The target is an HTH luxR-type domain-containing protein from Acinetobacter, and the sequence shown may be a single domain of it. The site is a largely helical surface that also takes in the start of the chain. The binder is an 88-residue minibinder.

Target sequence: MKIDAEITNFVELVALMGQADFDSKLLIYLSRWVNSKYFSILRVKDNHPALLLCGTHDDSYTIPWNCGQSYVRNYHHHDNLYQELSTKKANSSSTQTGFLCADDIFFKPYRTEIYENNGLIQRLCGLYHDEENHPILFNLYRHKDQGFYSDQELENFDQMIPAIAKLLQGHLALKAKSLKKDYKNELLLRQPLLTSQELEVCHRILEGMSYFSIANDMGIKESTAKTYRNRAFDKLGINYKSQLFSLMI

Starting binder: DDDDDDDDDEGLSPEERKRRRRRRKRAKRIAKFFKSRDGEGAKIIKKLAKAYKNADAKRRKLIRELLKLMFPEAFDEVLEALDDEVAQ

All structures and outcomes here are computed, and no experiment supports them. Every mutation is in the binder, and each trial is compared with the parent sequence, the best design up to that point.

What follows from changing arginine 26 to glutamate, isoleucine 44 to alanine, isoleucine 45 to methionine and methionine 70 to glutamate? On the target, Arg26 touches Ile3 and Glu6, Ile44 meets Thr8 and Val11, and Met70 meets Phe10 and Trp33; Ile45 has no steady partner.

Predicted affinity rises, and this becomes the parent sequence. Binder Glu26, Glu70 and the unchanged Arg29 all form hydrogen bonds with target Lys2, while Arg29 also pairs with target Asp4. Ala44 keeps the old contacts, and Met45 grazes Val11. Securing the start of the target chain may explain the gain, though no single mutation can be credited.

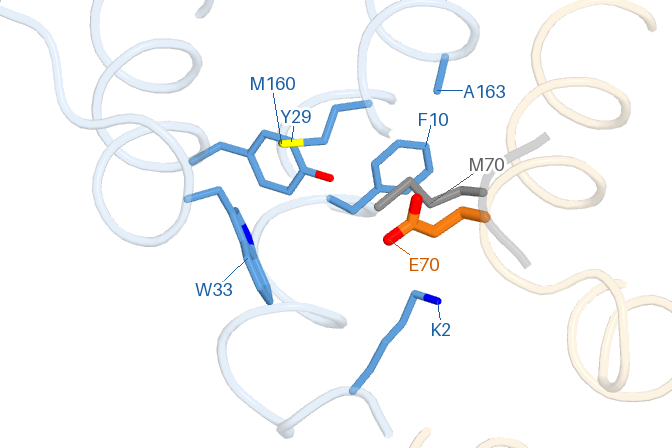
Methionine 70 to glutamate near target Lys2, Phe10 and Trp33, with the old side chain gray, the new one orange and target residues blue. In every panel, a dashed line is a polar contact in that particular model; the description keeps to bonds found in a majority of the models.

How does the binder fare with phenylalanine 34 to histidine, arginine 59 to valine, leucine 62 to methionine and glutamate 70 to lysine? In that order, the old residues touch target Ile7 and Val11, Leu174, Met17 and Lys166, and Lys2 and Phe10.

It is predicted to bind far more weakly. His34 has no steady contact, Val59 keeps Leu174, Met62 shifts to Gly170, and Lys70 turns toward target Glu6 and Tyr29. Losing both a hydrophobic contact and the bonds to Lys2 probably outweighs the new salt bridge.

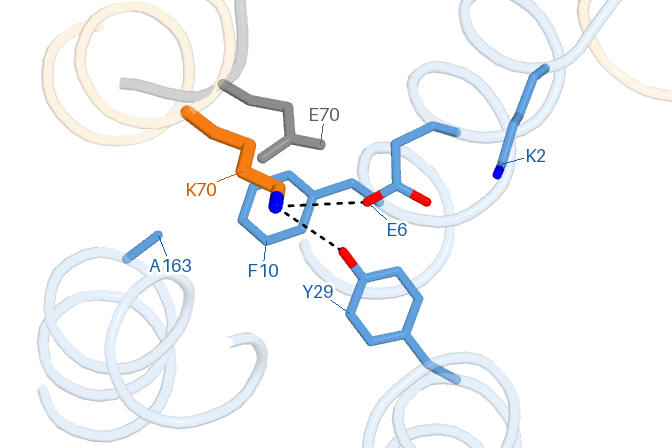
Glutamate 70 to lysine, with target Lys2, Glu6, Phe10 and Tyr29.

What about arginine 29 to glycine, lysine 58 to arginine and leucine 62 to glutamine? Arg29 bonds to target Lys2 and Asp4, Lys58 pairs with Glu131, and Leu62 rests against Met17 and Lys166.

The set is predicted to destabilize the complex greatly. Arg58 preserves the salt bridge, but Gly29 reaches nothing and Gln62 only brushes target Gly170. Glycine has no side chain to bond with and tends to loosen helices, while polar glutamine is probably a poor match for Met17.

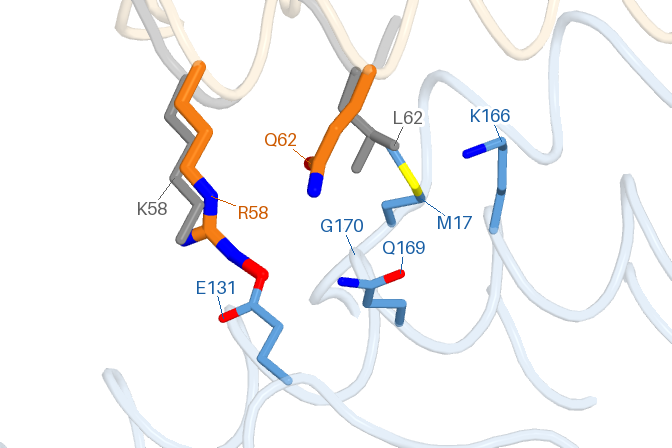
Leucine 62 to glutamine and lysine 58 to arginine, with target Met17, Glu131, Lys166 and Gly170.

Do arginine 29 to histidine, lysine 47 to glutamine, leucine 62 to methionine and leucine 69 to alanine help or hurt? Arg29 holds target Lys2 and Asp4, Lys47 pairs with Glu12, Leu62 meets Met17 and Lys166, and Leu69 meets Ala163 and Lys166.

They are expected to hurt. On the target, His29 bonds only to Asp4, Gln47 touches Ala15, Met62 meets Met17 and Gly170, and Ala69 falls out of reach. The likely cost is fewer salt bridges and thinner packing around Lys166.

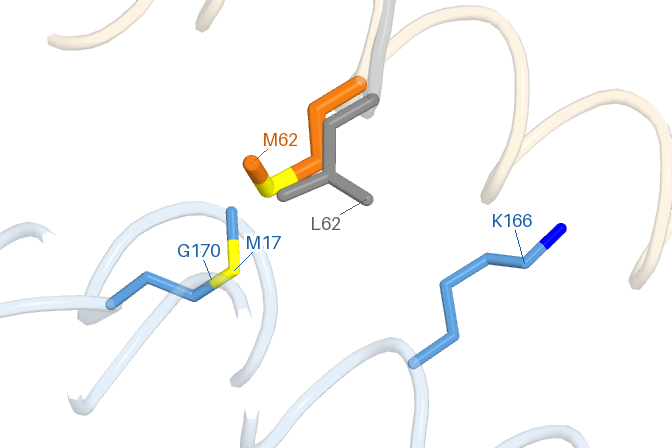
Leucine 62 to methionine, with target Met17, Lys166 and Gly170.

What happens with phenylalanine 33 to methionine, glutamate 65 to proline and leucine 66 to aspartate? Phe33 covers target Asp4 and Ile7, Glu65 pairs with Lys166, and Leu66 sits among Phe10, Val14, Met17, Lys166 and Leu167.

Predicted affinity falls sharply, and no reliable binding arrangement emerges. Aspartate would bury a charge in a mostly hydrophobic pocket, and proline could disrupt the binder's third helix.

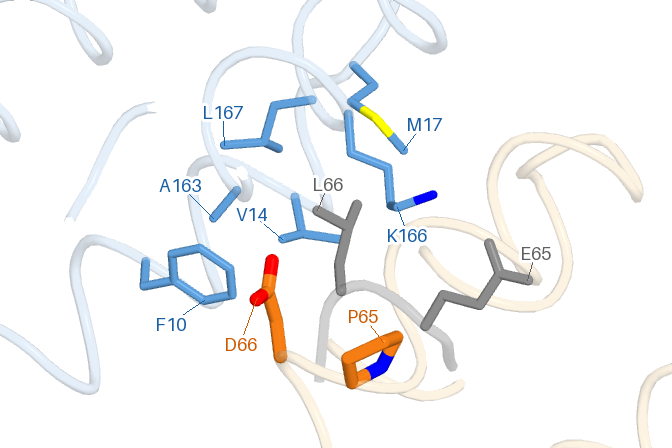
Leucine 66 to aspartate and glutamate 65 to proline, overlaid on the parent's pose near target Phe10, Val14, Met17, Lys166 and Leu167.

What is the effect of aspartate 7 to glutamate, glutamate 40 to proline and glutamine 88 to lysine? Glu40 grazes target Thr8, and the other two lack steady partners.

Predicted affinity is essentially unchanged, and the parent sequence stays. Pro40 still grazes Thr8, while binder Glu7 and Lys88 remain free, so these positions probably contribute little to the interface.

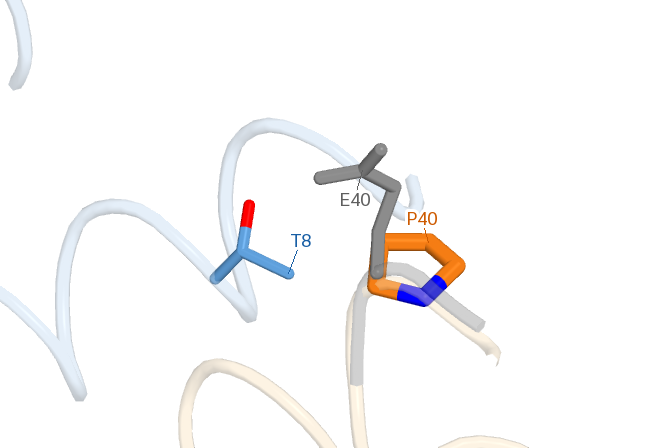
Glutamate 40 to proline, beside target Thr8.

How do glutamate 26 to arginine, alanine 44 to valine, lysine 58 to glutamate and glutamate 70 to proline play out? On the target, Glu26 contacts Met1 and Lys2, Ala44 meets Thr8 and Val11, Lys58 pairs with Glu131, and Glu70 holds Lys2 and Phe10.

This variant is predicted to bind more weakly. Val44 adds target Glu12 and Pro70 lies against Phe10, Met160 and Ala163, but Arg26 and Glu58 make only glancing contacts. The bonds to target Lys2, Asp4 and Glu131 vanish, and the added packing apparently cannot compensate.

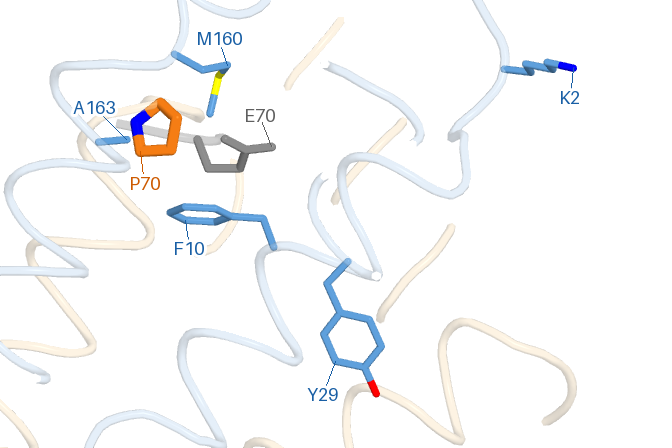
Glutamate 70 to proline, with target Lys2, Phe10, Met160 and Ala163.

What comes of glutamate 26 to lysine, arginine 29 to glutamine, alanine 51 to asparagine and glutamate 70 to aspartate? Glu26, Arg29 and Glu70 all bond to target Lys2, while Ala51 lightly touches Ala15.

The combination is expected to hurt badly. Lys26 and Gln29 find no steady partners, and Asn51 skims target Val14 and Ala15. Asp70 keeps Phe10 but bonds to Tyr29 instead of Lys2. Releasing Lys2 is the likely cause, and a negative charge at position 70 does not by itself preserve that hold.

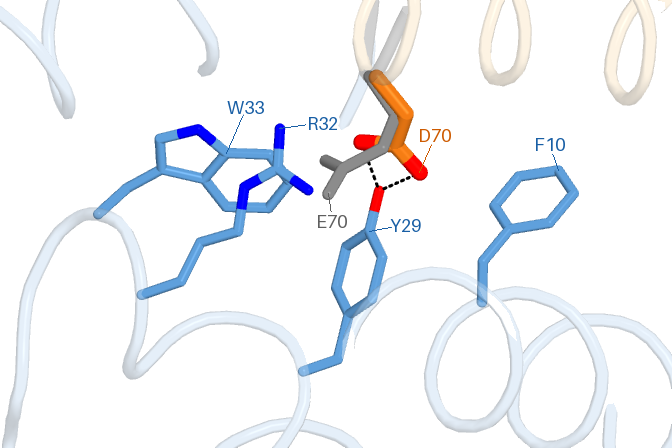
Glutamate 70 to aspartate near target Phe10, Tyr29 and Trp33, with the old binder overlaid on the new pose.

Where do leucine 62 to methionine, leucine 66 to aspartate and phenylalanine 71 to isoleucine lead? Leu62 meets target Met17 and Lys166, Leu66 fills the pocket beside Phe10 and Val14, and Phe71 covers Ile7 and Val11.

Predicted affinity drops steeply, with no dependable pose. Both variants carrying Asp66 end this way, which suggests that the pocket rejects a charge, although that mutation is not tested alone.

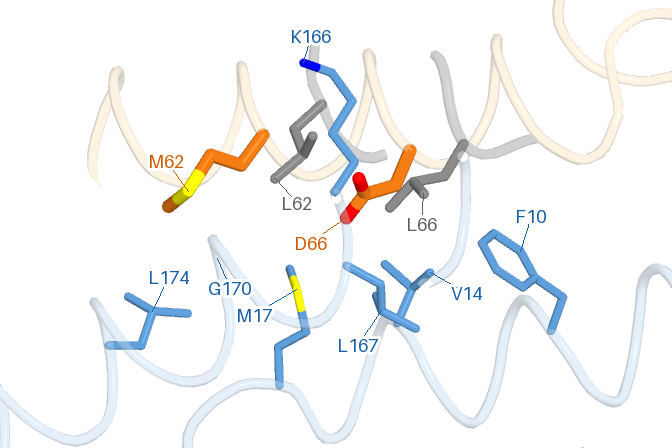
Leucine 66 to aspartate and leucine 62 to methionine, with target Phe10, Val14, Met17, Lys166 and Leu167.

And phenylalanine 34 to leucine, alanine 44 to valine, leucine 48 to alanine and glutamate 70 to phenylalanine? Phe34, Ala44 and Leu48 surround target Val11, with Leu48 also reaching Val14 and Ala15, and Glu70 holds Lys2 and Phe10.

These are predicted to destabilize the complex severely, leaving its arrangement uncertain. All the replacements are nonpolar, so shape may matter: smaller side chains at 34 and 48 could leave gaps around Val11.

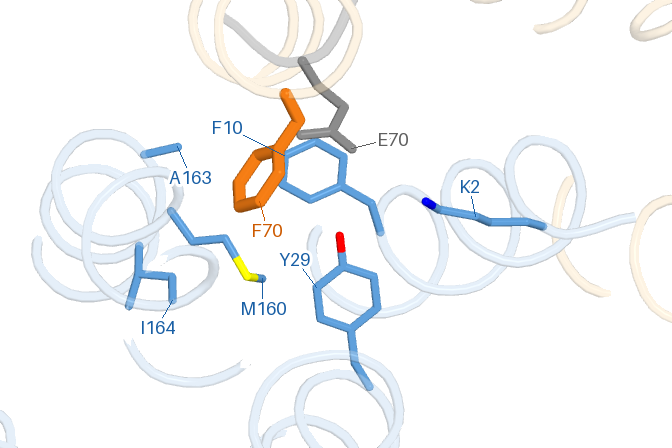
Glutamate 70 to phenylalanine, with target Lys2, Phe10, Tyr29 and Met160.

What results from arginine 29 to lysine, phenylalanine 33 to glutamine and alanine 51 to serine? Arg29 bonds to target Lys2 and Asp4, Phe33 covers Asp4 and Ile7, and Ala51 grazes Ala15.

Predicted affinity falls. Ser51 still grazes Ala15, and Gln33 bonds to Asp4 but leaves Ile7. Lys29 makes no steady contact despite keeping the charge, which suggests that arginine's reach and multiple hydrogen-bond donors matter here.

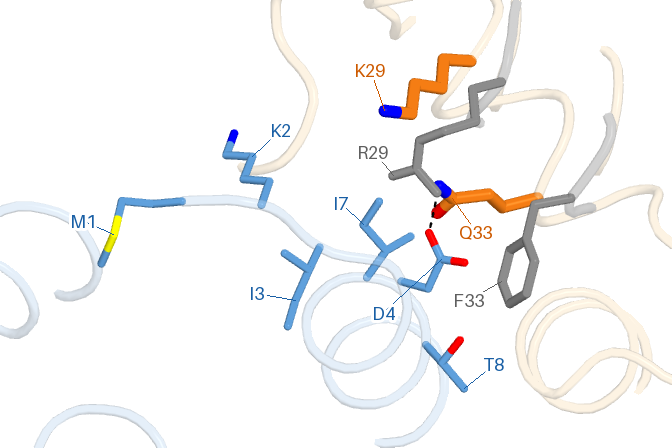
Phenylalanine 33 to glutamine and arginine 29 to lysine, with target Lys2, Asp4 and Ile7.

How does the complex respond to lysine 47 to leucine, aspartate 56 to glutamate, glutamate 65 to tryptophan and phenylalanine 71 to leucine? On the target, Lys47 pairs with Glu12, Asp56 brushes Lys177, Glu65 pairs with Lys166, and Phe71 covers Ile7 and Val11.

The binder is predicted to bind much more weakly. Glu56 gains a salt bridge to Lys177, but Leu47 and Trp65 replace theirs with packing alone. Leu71 touches target Lys2 and Ile7 and misses Val11. The lost charge pairs and aromatic ring may both contribute.

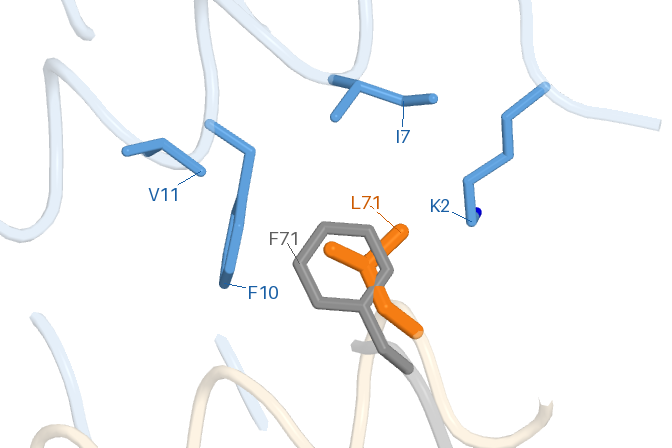
Phenylalanine 71 to leucine, with target Lys2, Ile7, Phe10 and Val11.

What do phenylalanine 33 to methionine, isoleucine 63 to tyrosine and leucine 69 to arginine do? Phe33 lies on target Asp4 and Ile7, Ile63 on Val14, and Leu69 on Ala163 and Lys166.

They are expected to hurt considerably. Met33 loses Ile7, and Arg69 sits near target Lys166, where like charges probably repel. Tyr63 adds target Met17, but its bulk may crowd its neighbours, since binder Leu48 loses Val14.

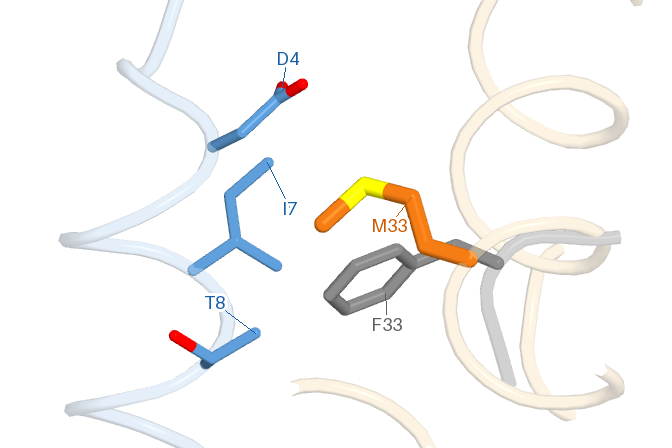
Phenylalanine 33 to methionine near target Asp4, Ile7 and Thr8, with the old binder overlaid on the new pose.

What happens with glutamate 40 to proline, arginine 59 to glutamine and leucine 69 to methionine? Glu40 skims target Thr8, Arg59 rests on Leu174, and Leu69 meets Ala163 and Lys166.

The trio is predicted to stabilize the complex and is carried forward as the parent sequence. Gln59 keeps Leu174 and adds a hydrogen bond to the backbone of target Gly170. Met69 settles against Pro162 and Ala163, and binder Leu62 gains Gln169. Pro40 still only skims Thr8 and appeared earlier in a neutral trial, so a closer fit at 59 or 69 is the likelier explanation.

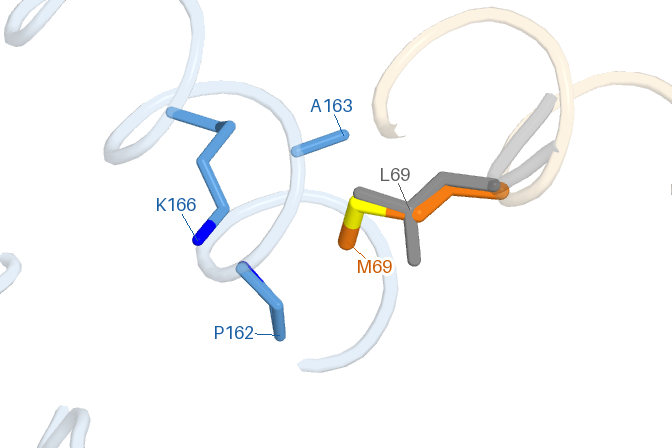
Leucine 69 to methionine, with target Pro162, Ala163 and Lys166.

How does this parent take alanine 44 to isoleucine, glutamine 59 to arginine and glutamate 70 to methionine, each restoring a starting residue? Ala44 meets target Thr8 and Val11, Gln59 contacts Gly170 and Leu174, and Glu70 touches Phe10 and now forms a salt bridge with Lys2.

Predicted affinity declines. Ile44 adds target Glu12, Arg59 bonds to the Met17 backbone instead of Gly170, and Met70 retains only Phe10. This supports the value of the polar links to Lys2 and Gly170 without separating their effects.

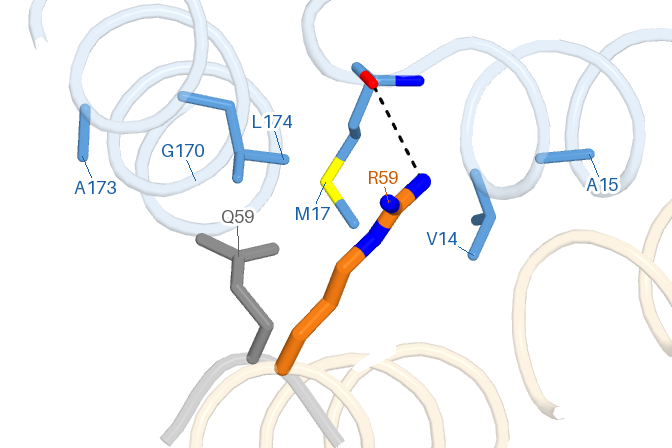
Glutamine 59 to arginine, with target Met17, Gly170 and Leu174.

What about leucine 62 to methionine, methionine 69 to isoleucine and phenylalanine 71 to arginine? On the target, Leu62 spans Met17, Lys166, Gln169 and Gly170, Met69 meets Pro162 and Ala163, and Phe71 touches Lys2, Ile7, Phe10 and Val11.

A large fall in affinity is predicted. Met62 loses Met17 and Gln169, Ile69 trades Pro162 for Lys166, and Arg71 touches only target Ile3 and Ile7. A charged side chain is probably a poor substitute for a ring on this hydrophobic patch.

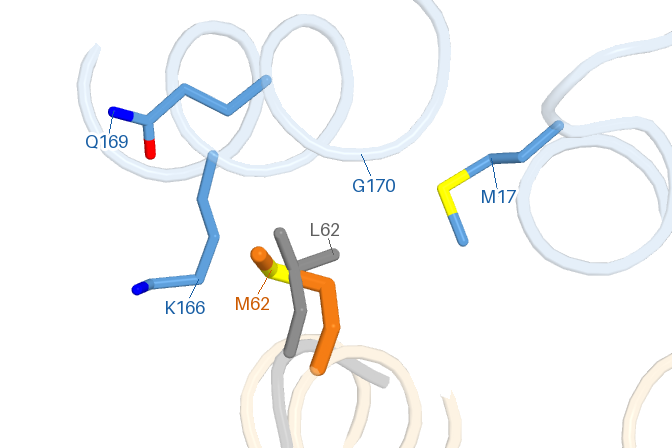
Leucine 62 to methionine, with target Met17, Lys166, Gln169 and Gly170.

What is the result of phenylalanine 34 to glutamate, alanine 44 to valine and leucine 48 to aspartate? All three old residues touch target Val11; Phe34 also meets Ile7, Ala44 meets Thr8, and Leu48 meets Val14 and Ala15.

The variant is predicted to bind far more weakly, and no trustworthy pose is found. The acids would have to shed water against a nonpolar surface, close to the negatively charged target Glu12, which is likely costly.

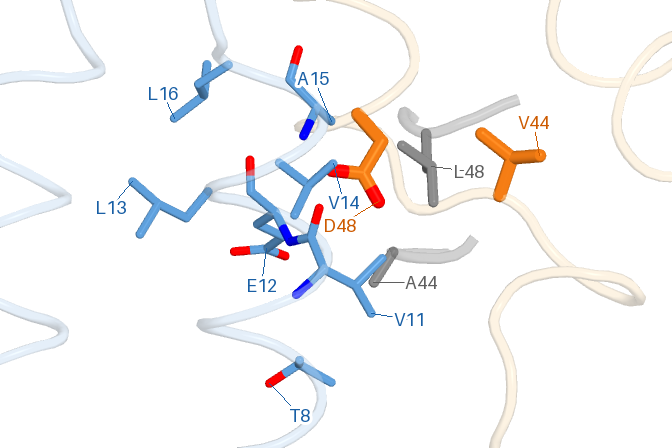
Leucine 48 to aspartate and alanine 44 to valine, overlaid on the parent's pose near target Val11, Glu12, Val14 and Ala15.

Do arginine 29 to lysine, serine 36 to glycine and glutamate 70 to phenylalanine help or hurt? Arg29 bonds to target Lys2 and Asp4, Ser36 has no steady partner, and Glu70 holds Lys2 and Phe10.

They are expected to hurt. Neither Lys29 nor Gly36 contacts the target steadily, and Phe70 keeps only Phe10. Once more, the loss of polar links to the start of the target chain is the probable reason.

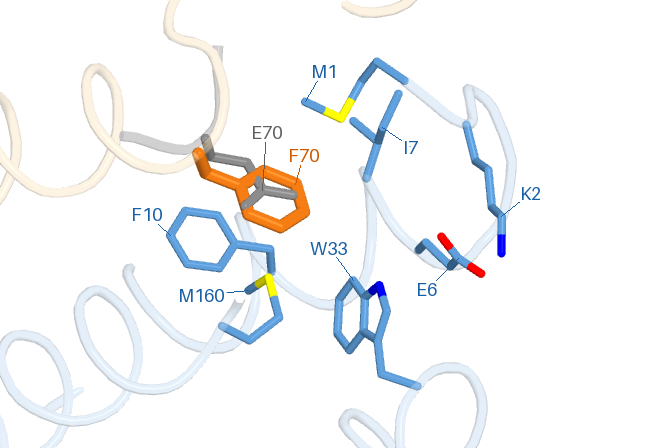
Glutamate 70 to phenylalanine, with target Lys2, Ile7, Phe10 and Trp33.

The best design overall is predicted to bind more tightly than the start, with a confidently modelled interface. It carries arginine 26 to glutamate, glutamate 40 to proline, isoleucine 44 to alanine, isoleucine 45 to methionine, arginine 59 to glutamine, leucine 69 to methionine and methionine 70 to glutamate.

Final binder: DDDDDDDDDEGLSPEERKRRRRRRKEAKRIAKFFKSRDGPGAKAMKKLAKAYKNADAKQRKLIRELLKMEFPEAFDEVLEALDDEVAQ

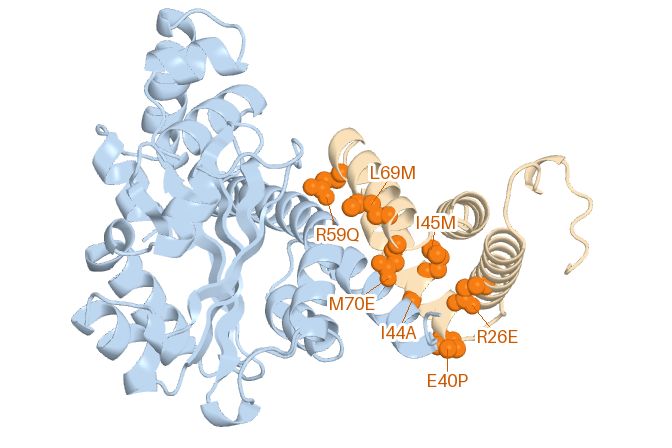
The final complex, with the target pale blue, the binder pale orange and side chains that differ from the start as orange spheres.

The predictions favor a hydrophobic centre. Binder Phe33, Phe34 and Phe71 cover target Ile7 and its neighbours, Leu48 covers Val11 and Val14, and Leu66 fills the pocket between Phe10, Met17 and Leu167. Binder Leu62 and Met69 extend this packing along the target helix from Pro162 to Gly170.

Around that centre, they favor well-placed polar side chains. Binder Glu26, Arg29 and Glu70 hold target Lys2, Arg29 also pairs with Asp4, and Gln59 bonds to Gly170. Binder Lys47, Asp56, Lys58 and Glu65 face opposite charges on target Glu12, Lys177, Glu131 and Lys166, respectively.

Since the mutations come in groups, each preference is an inference. The predictions argue against charges at binder positions 34, 48, 66 and 71, smaller side chains in the hydrophobic centre, a positive charge beside target Lys166, and substitutions that release target Lys2.